# Reading a minibinder's interface, edit by edit

The binder covers a stretch of helical surface, rich in acidic side chains and dotted with aromatic ones, on a methyl-accepting transducer domain-containing protein from Eubacteriales. All structures and binding effects here come from computer prediction, not laboratory measurement.

Target sequence: MDFLKDHEAVQQMLCLMRENGKGEEAEEFLWLIECVDNMEQQYSSVLVELQEIRKQLEQTQVPEQASMKDQVLDALQAVQEKLEQARNQLATVKDKIISWTKNTLEDVKRLGSTALDTAISTLGVQTMLKSMEDKTFDSMQDIQASIRKVETIGEELRSAGAHLKNAGHTAIGRETQQVDGGQVGRFETAVLSPMRAIHSVLADMNRIIYSAEDAVDELKEAAEQCRGKHEKPSVRQQLEQKKVENTAISTPKPGKKLKGTER

Starting binder, 76 residues: SVERRRSRILRRFLPRFEKELRRNGATPEQIAEARRQAEALLDEFARDPSPAGRRALYDQMATFKSTFLDEVARSR

Modelled complex:
């Protein structure tokens, strides 16, 4: 597994940002990188677990709930396909970050460090992160609905076990409950508990994707504020400056020009 | 900037949360209450713009969402 945070270009960009007074931007960029690395690891883990859950559920015999079992299996397959698409999108996000980083490092070498603010505005991963968030969110909800069905299947298995225990109680003292309890225990361990774990992981991933989108927004906002200060004062500031010039008779303030509020 | 950040977070968070609420059978009144509580949560916790403060805010938002959805499910 190749962590994006260990990529030479990423480390050079972080150093470049810090050396040019962009420590906050570097922090947001690093946060984005860490989110991408985390998501890549978690998508891979969830997809493996989903495949195992599907196998275990398929092997579980619940003849009175066969339709519900099939509905869950169909839902899990659809979730797996959706999360595979999100993982492919993440690979594209990773490639875009690397490509953007390399191009930006070259632009700074050629044009100087002021190119960095302009380059940050071109980092184009937000639409793909949002699409990944949608897929992960929808998957999380589909898993939650399937858990309710799996709980119903588990209740049916427990009820069947209780019925066999009552029938065996009239027999010559044999214990049939261990066989039925083993089936219920295996279902809980192999299907139900892993589905709840996947739901929890998907909820965490959804939060991480959202946090990555916010890091990109904050990074771009900081770069826009720097450019705005140098190039385009607000209309309100321009009008106020003209009013002052029209009424100013005596004392301009040397060395302090249009630097009012910088935000 | 705090207000701009707050607005951006709400615009991203609320449509997805409301979609989730509708998929879980929330009434229009429950959706309106969820919106009010989300706004109040951001008013309280959006004051720290640092990455650590925003991580804490996102943890609080996740907890709030989970709790509210559980209450909607129980009310059906």
């Amino acid at each position: 597994m190749d962590f994006l945070k260990d990529h030479e270009a990423v480390q050079q960009m972080l150093c470049l940002m810090r050396e040019n007074g962009k420590g906050e931007e570097a922090e947001e960029f690093l946060w984005l990188i860490e989110c991408v690395d985390n998501m890549e690891q978690q998508y891979s883990s969830v997809l493996v677990e989903l495949q195992e859950i599907r196998k275990q559920l398929e092997q579980t015999q619940v003849p009175e709930q066969a339709s519900m079992k099939d509905q869950v299996l169909d839902a899990l397959q659809a979730v797996q396909e959706k999360l595979e698409q999100a993982r492919n999108q993440l690979a594209t996000v990773k490639d875009k970050i690397i490509s953007w980083t390399k191009n930006t490092l070259e632009d700074v070498k050629r044009l100087g460090s002021t190119a960095l603010d302009t380059a940050i505005s071109t980092l184009g991963v937000q639409t793909m992160l949002k699409s990944m968030e949608d897929k992960t969110f929808d998957s999380m909800q589909d898993i939650q609905a399937s858990i309710r069905k799996v709980e119903t299947i588990g209740e049916e298995l427990r009820s069947a076990g209780a019925h066999l225990k009552n029938a065996g109680h009239t027999a010559i003292g044999r214990e049939t409950q261990q066989v039925d309890g083993g089936q219920v225990g295996r279902f809980e361990t192999a299907v139900l508990s892993p589905m709840r774990a996947i739901h929890s992981v998907l909820a965490d991933m959804n939060r991480i994707i959202y946090s990555a989108e916010d890091a990109v927004d904050e990074l771009k906002e900081a770069a826009e504020q720097c450019r705005g200060k140098h190039e385009k004062p607000s209309v309100r500031q321009q009008l106020e400056q003209k009013k002052v010039e029209n009424t100013a008779i005596s004392t301009p303030k040397p060395g302090k020009k249009l630097k009012g509020t910088e935000r | 900037s705090v207000e701009r950040r707050r607005s951006r977070i709400l615009r991203r968070f609320l449509p997805r949360f409301e979609k989730e609420l509708r998929r879980n059978g929330a009434t229009p009144e429950q959706i309106a209450e969820a919106r009010r509580q989300a706004e109040a949560l951001l008013d309280e916790f959006a004051r720290d713009p640092s990455p650590a403060g925003r991580r804490a805010l996102y943890d609080q938002m996740a907890t709030f969402k989970s709790t509210f959805l559980d209450e909607v499910a129980r009310s059906r």

The binder meets the target with its helices 1 and 3. Every edit is to the binder, and each design is compared with the parent sequence, the best one so far.

## Design 1: E20R+S66F

Q: Would you keep the E20R+S66F variant or drop it?

A: Keep it; predicted binding improves greatly. In helix 1, E20 rests against target F137 and Q141, whereas R20 stays on F137 and forms salt bridges with D134 and D138. In helix 3, S66 has no lasting contact, but F66 nestles among target F137, M140, Q144 and H199. Charge matching and nonpolar burial may both help, though the binder also shifts. Both edits enter the parent sequence.

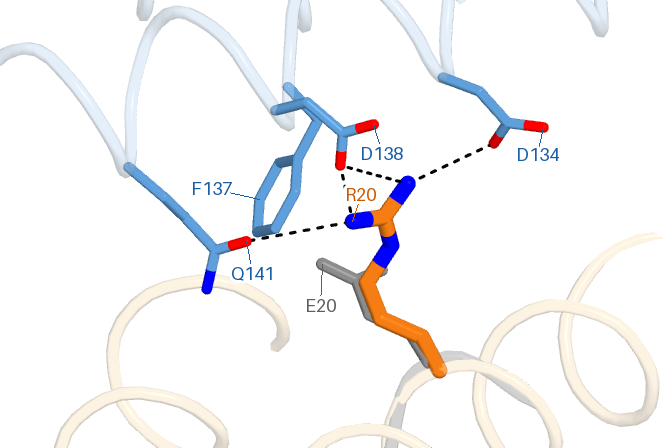
E20R near target D134, F137, D138 and Q141, with the old side chain gray, the new one orange and target residues blue. In every panel, a dashed line is a polar contact in that particular model; the text counts only contacts that most of the models share.

## Design 2: R54L

Q: If I introduce R54L, does binding go down?

A: Yes, it is predicted to drop. R54, in helix 3, pairs with target E28 and D214 and leans on W31. Leucine only grazes D214 and offers these acids no polar partner, which probably explains the loss.

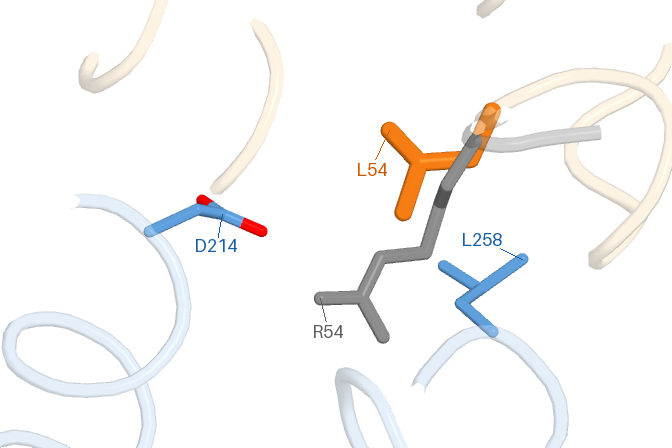
R54L with target D214 and L258.

## Design 3: R20M

Q: Does R20M cost us anything in binding to the target?

A: Yes, much of the predicted binding is lost. Methionine still lies against target F137 but cannot form arginine's salt bridges with D134 and D138. This suggests that nonpolar contact alone is insufficient here.

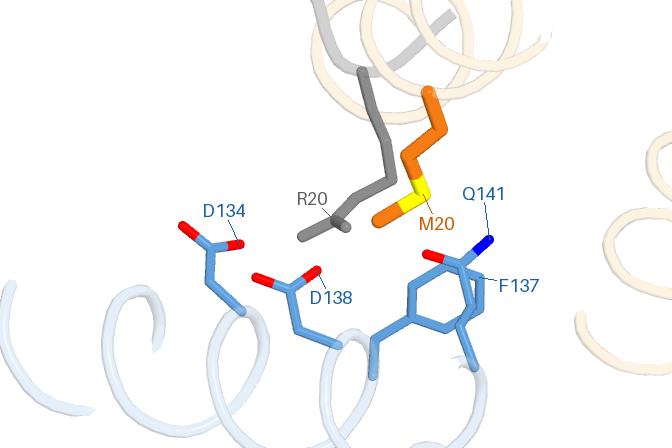
R20M with target D134, F137, D138 and Q141.

## Design 4: I9E+L69F+D70R

Q: How does I9E+L69F+D70R alter the way the binder recognises the target?

A: Modelled recognition worsens sharply, and the binder can no longer be placed reliably. In the parent sequence, I9 in helix 1 brushes target D214, while in helix 3 L69 touches F137 and D70 pairs with R148. E9 and R70 could each face a like charge, and F69 may be too bulky, but no new contacts are available to check this.

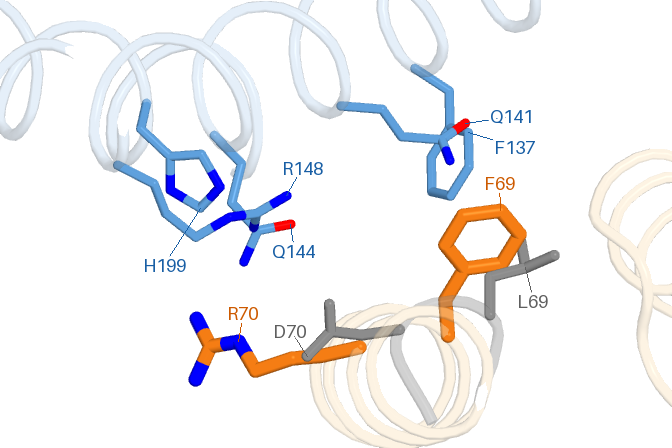
L69F and D70R with target F137, Q141, Q144, R148 and H199.

## Design 5: R54N+M61Q

Q: Is binding to the target diminished in the R54N+M61Q variant?

A: Yes, it is predicted to be greatly diminished. N54 gives up the salt bridges to target E28 and D214 and touches P254 instead. In helix 3, Q61 hydrogen-bonds to target Y210, which M61 only skims. The binder shifts and its A62 leaves Y210, but neither edit can be blamed alone.

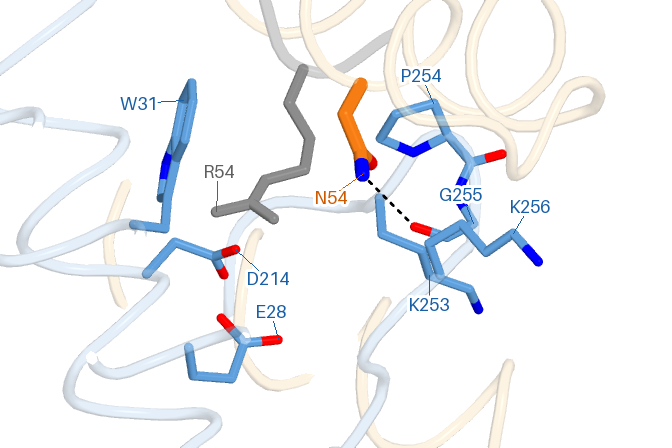
R54N with target E28, W31, D214 and P254.

## Design 6: Y58H

Q: Would you keep the Y58H variant or drop it?

A: Keep it; computed binding is far better. Y58, in helix 3, lies against target Y210 and D214 and hydrogen-bonds to D214. Histidine preserves these contacts and adds a hydrogen bond to S211, so a smaller polar side chain seems to fit this spot better. H58 joins the parent sequence.

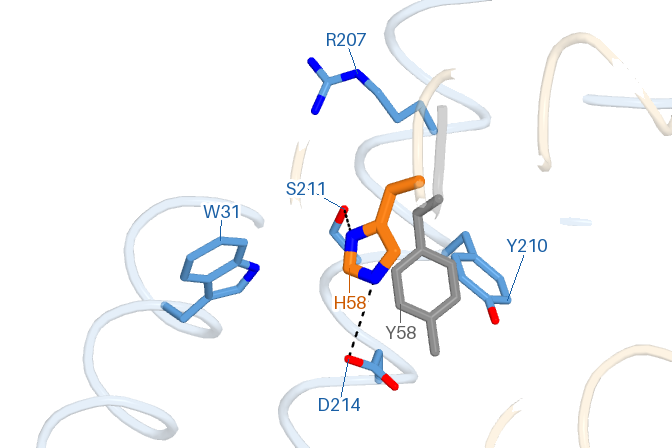
Y58H with target Y210, S211 and D214.

## Design 7: R23E+D59G+L69V

Q: If I introduce R23E+D59G+L69V, does binding go down?

A: No, it goes up in the prediction. Helix 1 position 23 has no persistent contact before or after. In helix 3, G59 forfeits aspartate's salt bridge to target R207, and V69 touches F137 as leucine does. These local changes do not explain the gain, although new hydrogen bonds from binder R20 to the target D134 backbone and from binder N24 to target Q141 may contribute. All three edits are carried forward.

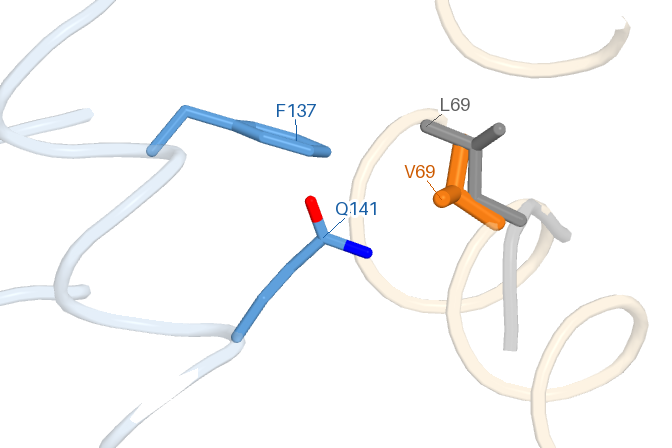
L69V with target F137 and Q141.

## Design 8: R74H

Q: Does R74H cost us anything in binding to the target?

A: No cost; predicted binding holds about level. R74, in helix 3, sits against target R148 despite their like charges. Histidine hydrogen-bonds to R148 instead, which looks more comfortable but brings no clear gain. The parent sequence keeps R74.

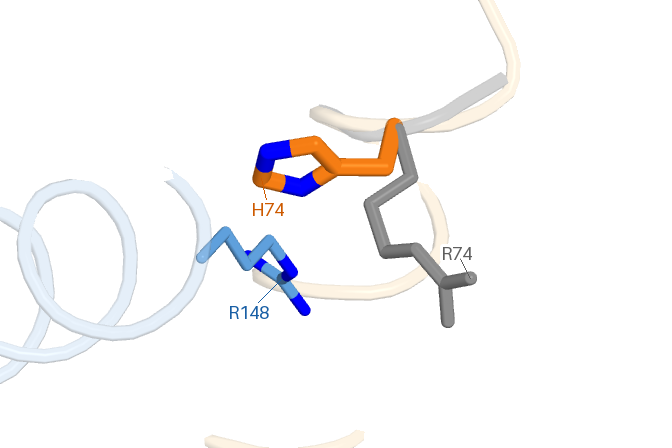
R74H with target R148.

## Design 9: R54N

Q: How does R54N alone alter the way the binder recognises the target?

A: Modelled recognition is essentially unchanged. Salt bridges to target E28, D214 and E218 give way to a hydrogen bond with D214, and binder R12 also picks up D214. A neutral polar residue apparently suffices. This casts suspicion on M61Q in design 5, though the parent sequence has changed since. R54 stays.

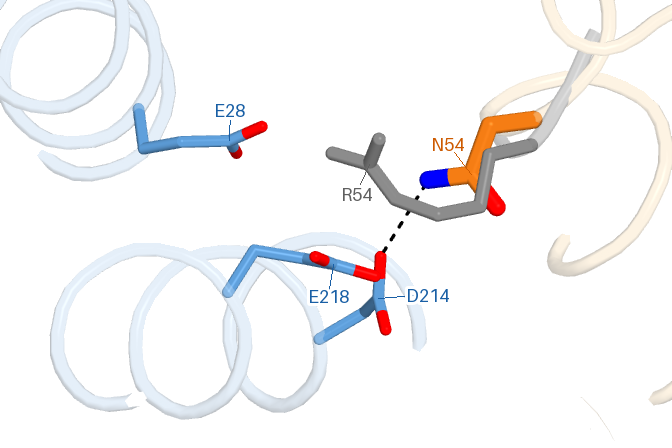
R54N with target E28, D214 and E218.

## Design 10: R54K+F66H

Q: Is binding to the target diminished in the R54K+F66H variant?

A: Yes, severely, according to the prediction. K54 reaches target E28 but no longer D214 or E218. H66 touches target M140 and hydrogen-bonds to H199, yet loses phenylalanine's contacts with F137, Q141 and Q144. Poorer filling of that patch and the lost link to D214 are both plausible causes.

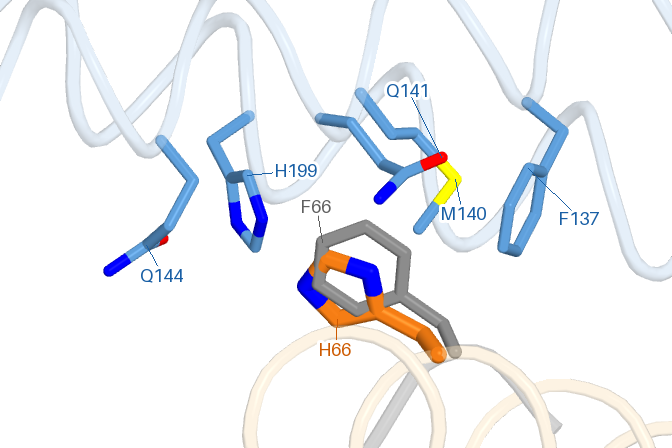
F66H with target F137, M140, Q141, Q144 and H199.

## Design 11: R8T+G59A

Q: Would you keep the R8T+G59A variant or drop it?

A: Either way; expected binding hardly shifts. In helix 1, T8 abandons arginine's salt bridges to target D214, E218 and E221, while A59 meets target R207 more closely than glycine does. Neighbouring arginines may make R8 dispensable, or the edits may offset each other. Neither is carried forward.

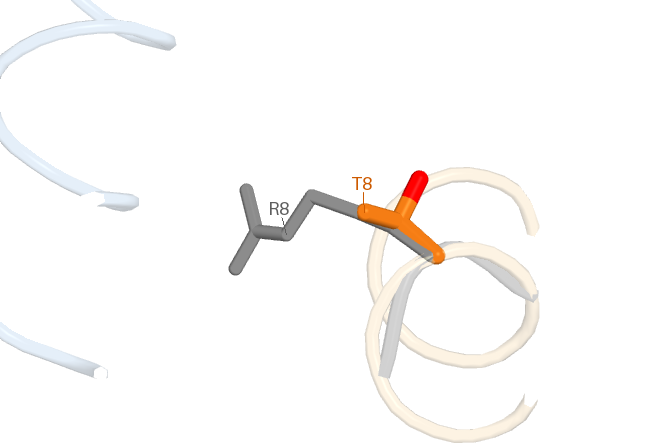
R8T, with no target residue close enough to be drawn.

## Design 12: I9K+H58N

Q: If I introduce I9K+H58N, does binding go down?

A: No, it is predicted to hold roughly steady. Where I9 only brushes target D214, K9 pairs with D214 and E218. Binder R8 and R54 lose D214, however, so the salt bridges may merely be changing hands. N58 keeps histidine's contacts with target Y210, S211 and D214 and hydrogen-bonds to the latter two. The parent sequence stands.

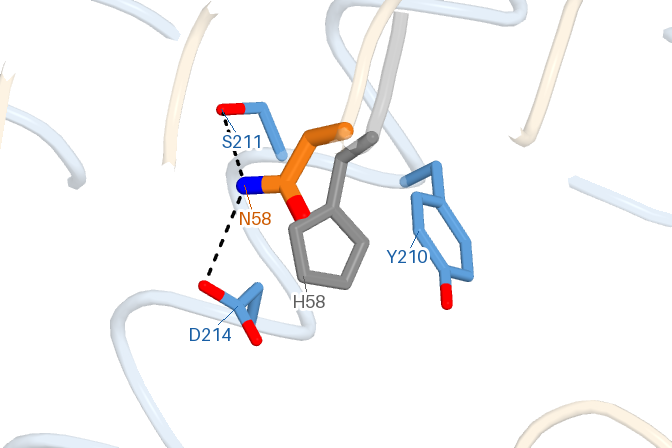
H58N with target Y210, S211 and D214.

## Design 13: R16K+R54M

Q: Does R16K+R54M cost us anything in binding to the target?

A: Yes, predicted binding falls. In helix 1, K16 retains the salt bridges to target E133 and D134 but loses arginine's hold on K130, including a backbone hydrogen bond. M54 drops out of contact altogether. That echoes the result with leucine at 54, although K16 may share the blame.

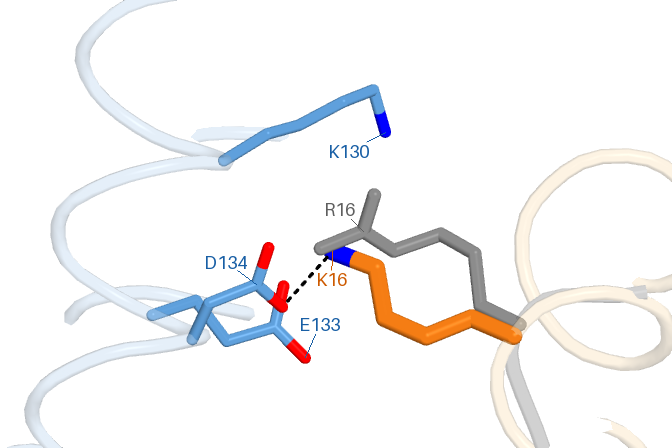
R16K with target K130, E133 and D134.

## Design 14: R8P+N24K+R55L

Q: How does R8P+N24K+R55L alter the way the binder recognises the target?

A: Computed recognition worsens. P8 loses the salt bridges to target D214, E218 and E221, and K24 loses the hydrogen bond to Q141. In helix 3, L55 rests on target W31 as arginine does. Binder R4 and R5 also lose their salt bridges, so proline may be distorting helix 1, though its effect is not isolated.

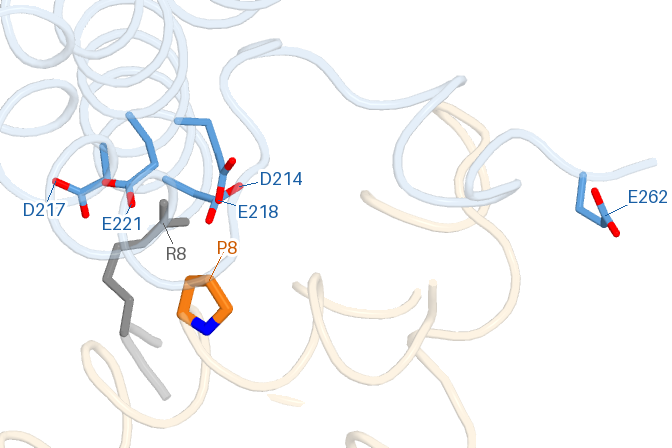
R8P with target D214, D217, E218 and E221.

## Design 15: R55Q+K65S

Q: Is binding to the target diminished in the R55Q+K65S variant?

A: No, it is predicted to stay about the same. Q55 maintains the contact with target W31. In helix 3, S65 gives up lysine's salt bridge to target E133 and hydrogen bond to Y210, and scarcely reaches F137. Binder R20 also loses target D138, and the contacts do not explain why all this is tolerated. The parent sequence is retained.

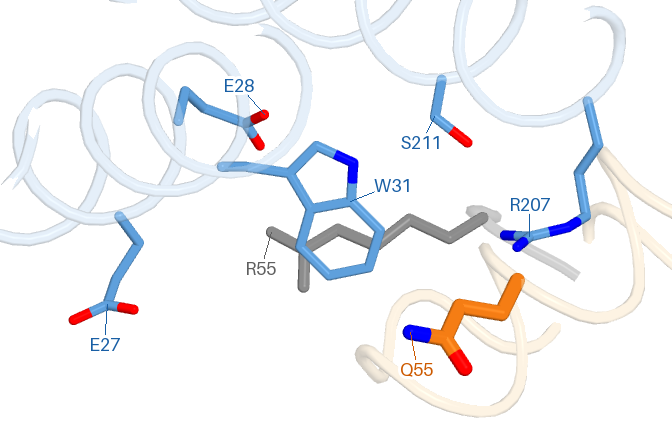
R55Q with target E27, E28 and W31.

## Design 16: R5E+R12Y+D70G

Q: Would you keep the R5E+R12Y+D70G variant or drop it?

A: Drop it; predicted binding suffers badly. In helix 1, R5 pairs with target E218, whereas E5 puts a negative charge near D214. Y12 loses arginine's salt bridge to target D217, and G70 loses aspartate's to R148. The combined loss of charge matching is a likely cause.

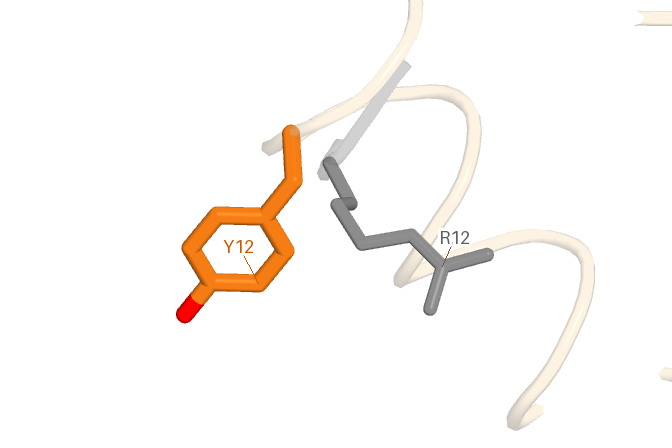
R12Y, with no target residue near enough to be shown.

## Design 17: R11A

Q: If I introduce R11A, does binding go down?

A: No, modelled binding stays roughly where it is. Neither arginine nor alanine at this helix 1 position makes a sustained target contact, which probably explains the indifference. R11 stays.

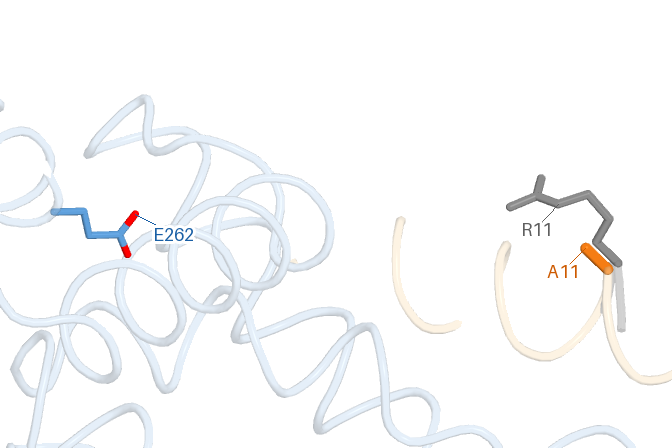
R11A with target E262.

## What this target wants from a binder

The best design overall is design 7, which carries E20R+R23E+Y58H+D59G+S66F+L69V. It is predicted to bind far better than the start, with a confidently modelled interface.

Final binder: SVERRRSRILRRFLPRFEKRLRENGATPEQIAEARRQAEALLDEFARDPSPAGRRALHGQMATFKFTFVDEVARSR

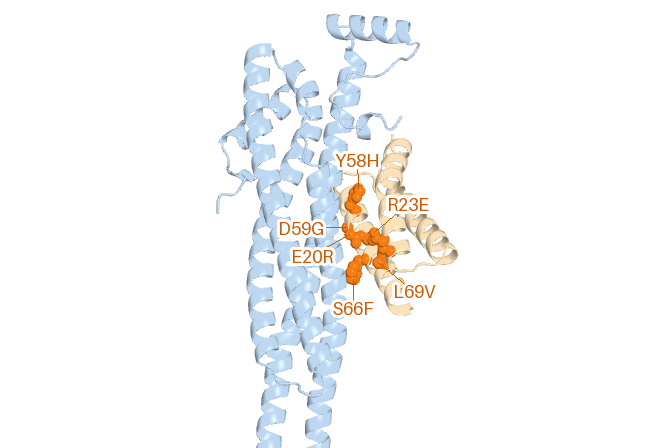
The final complex, with the target pale blue, the binder pale orange and the side chains that differ from the start as orange spheres.

The predictions favor a positive helix 1 facing the target's acids. The clearest case is binder R20, against target D134 and D138. Binder R5, R12 and R16 make similar pairings, though none is edited alone.

In helix 3, they favor a compact polar residue at 58, histidine or possibly asparagine, against target Y210, S211 and D214. Binder position 54 suits a polar side chain that reaches D214, either arginine or asparagine. Phenylalanine at binder position 66 fills the patch around target F137, M140 and H199, and aspartate at 70 complements target R148, although both are tested only alongside other edits. Binder positions 11 and 74 look tolerant, as do 55 and 65 with less certainty.

The predictions argue against nonpolar replacements at binder positions 20 and 54. More tentatively, they discourage acids facing target D214, removing the acid at binder position 70, and proline within helix 1. An added salt bridge or hydrogen bond does not by itself ensure better predicted binding.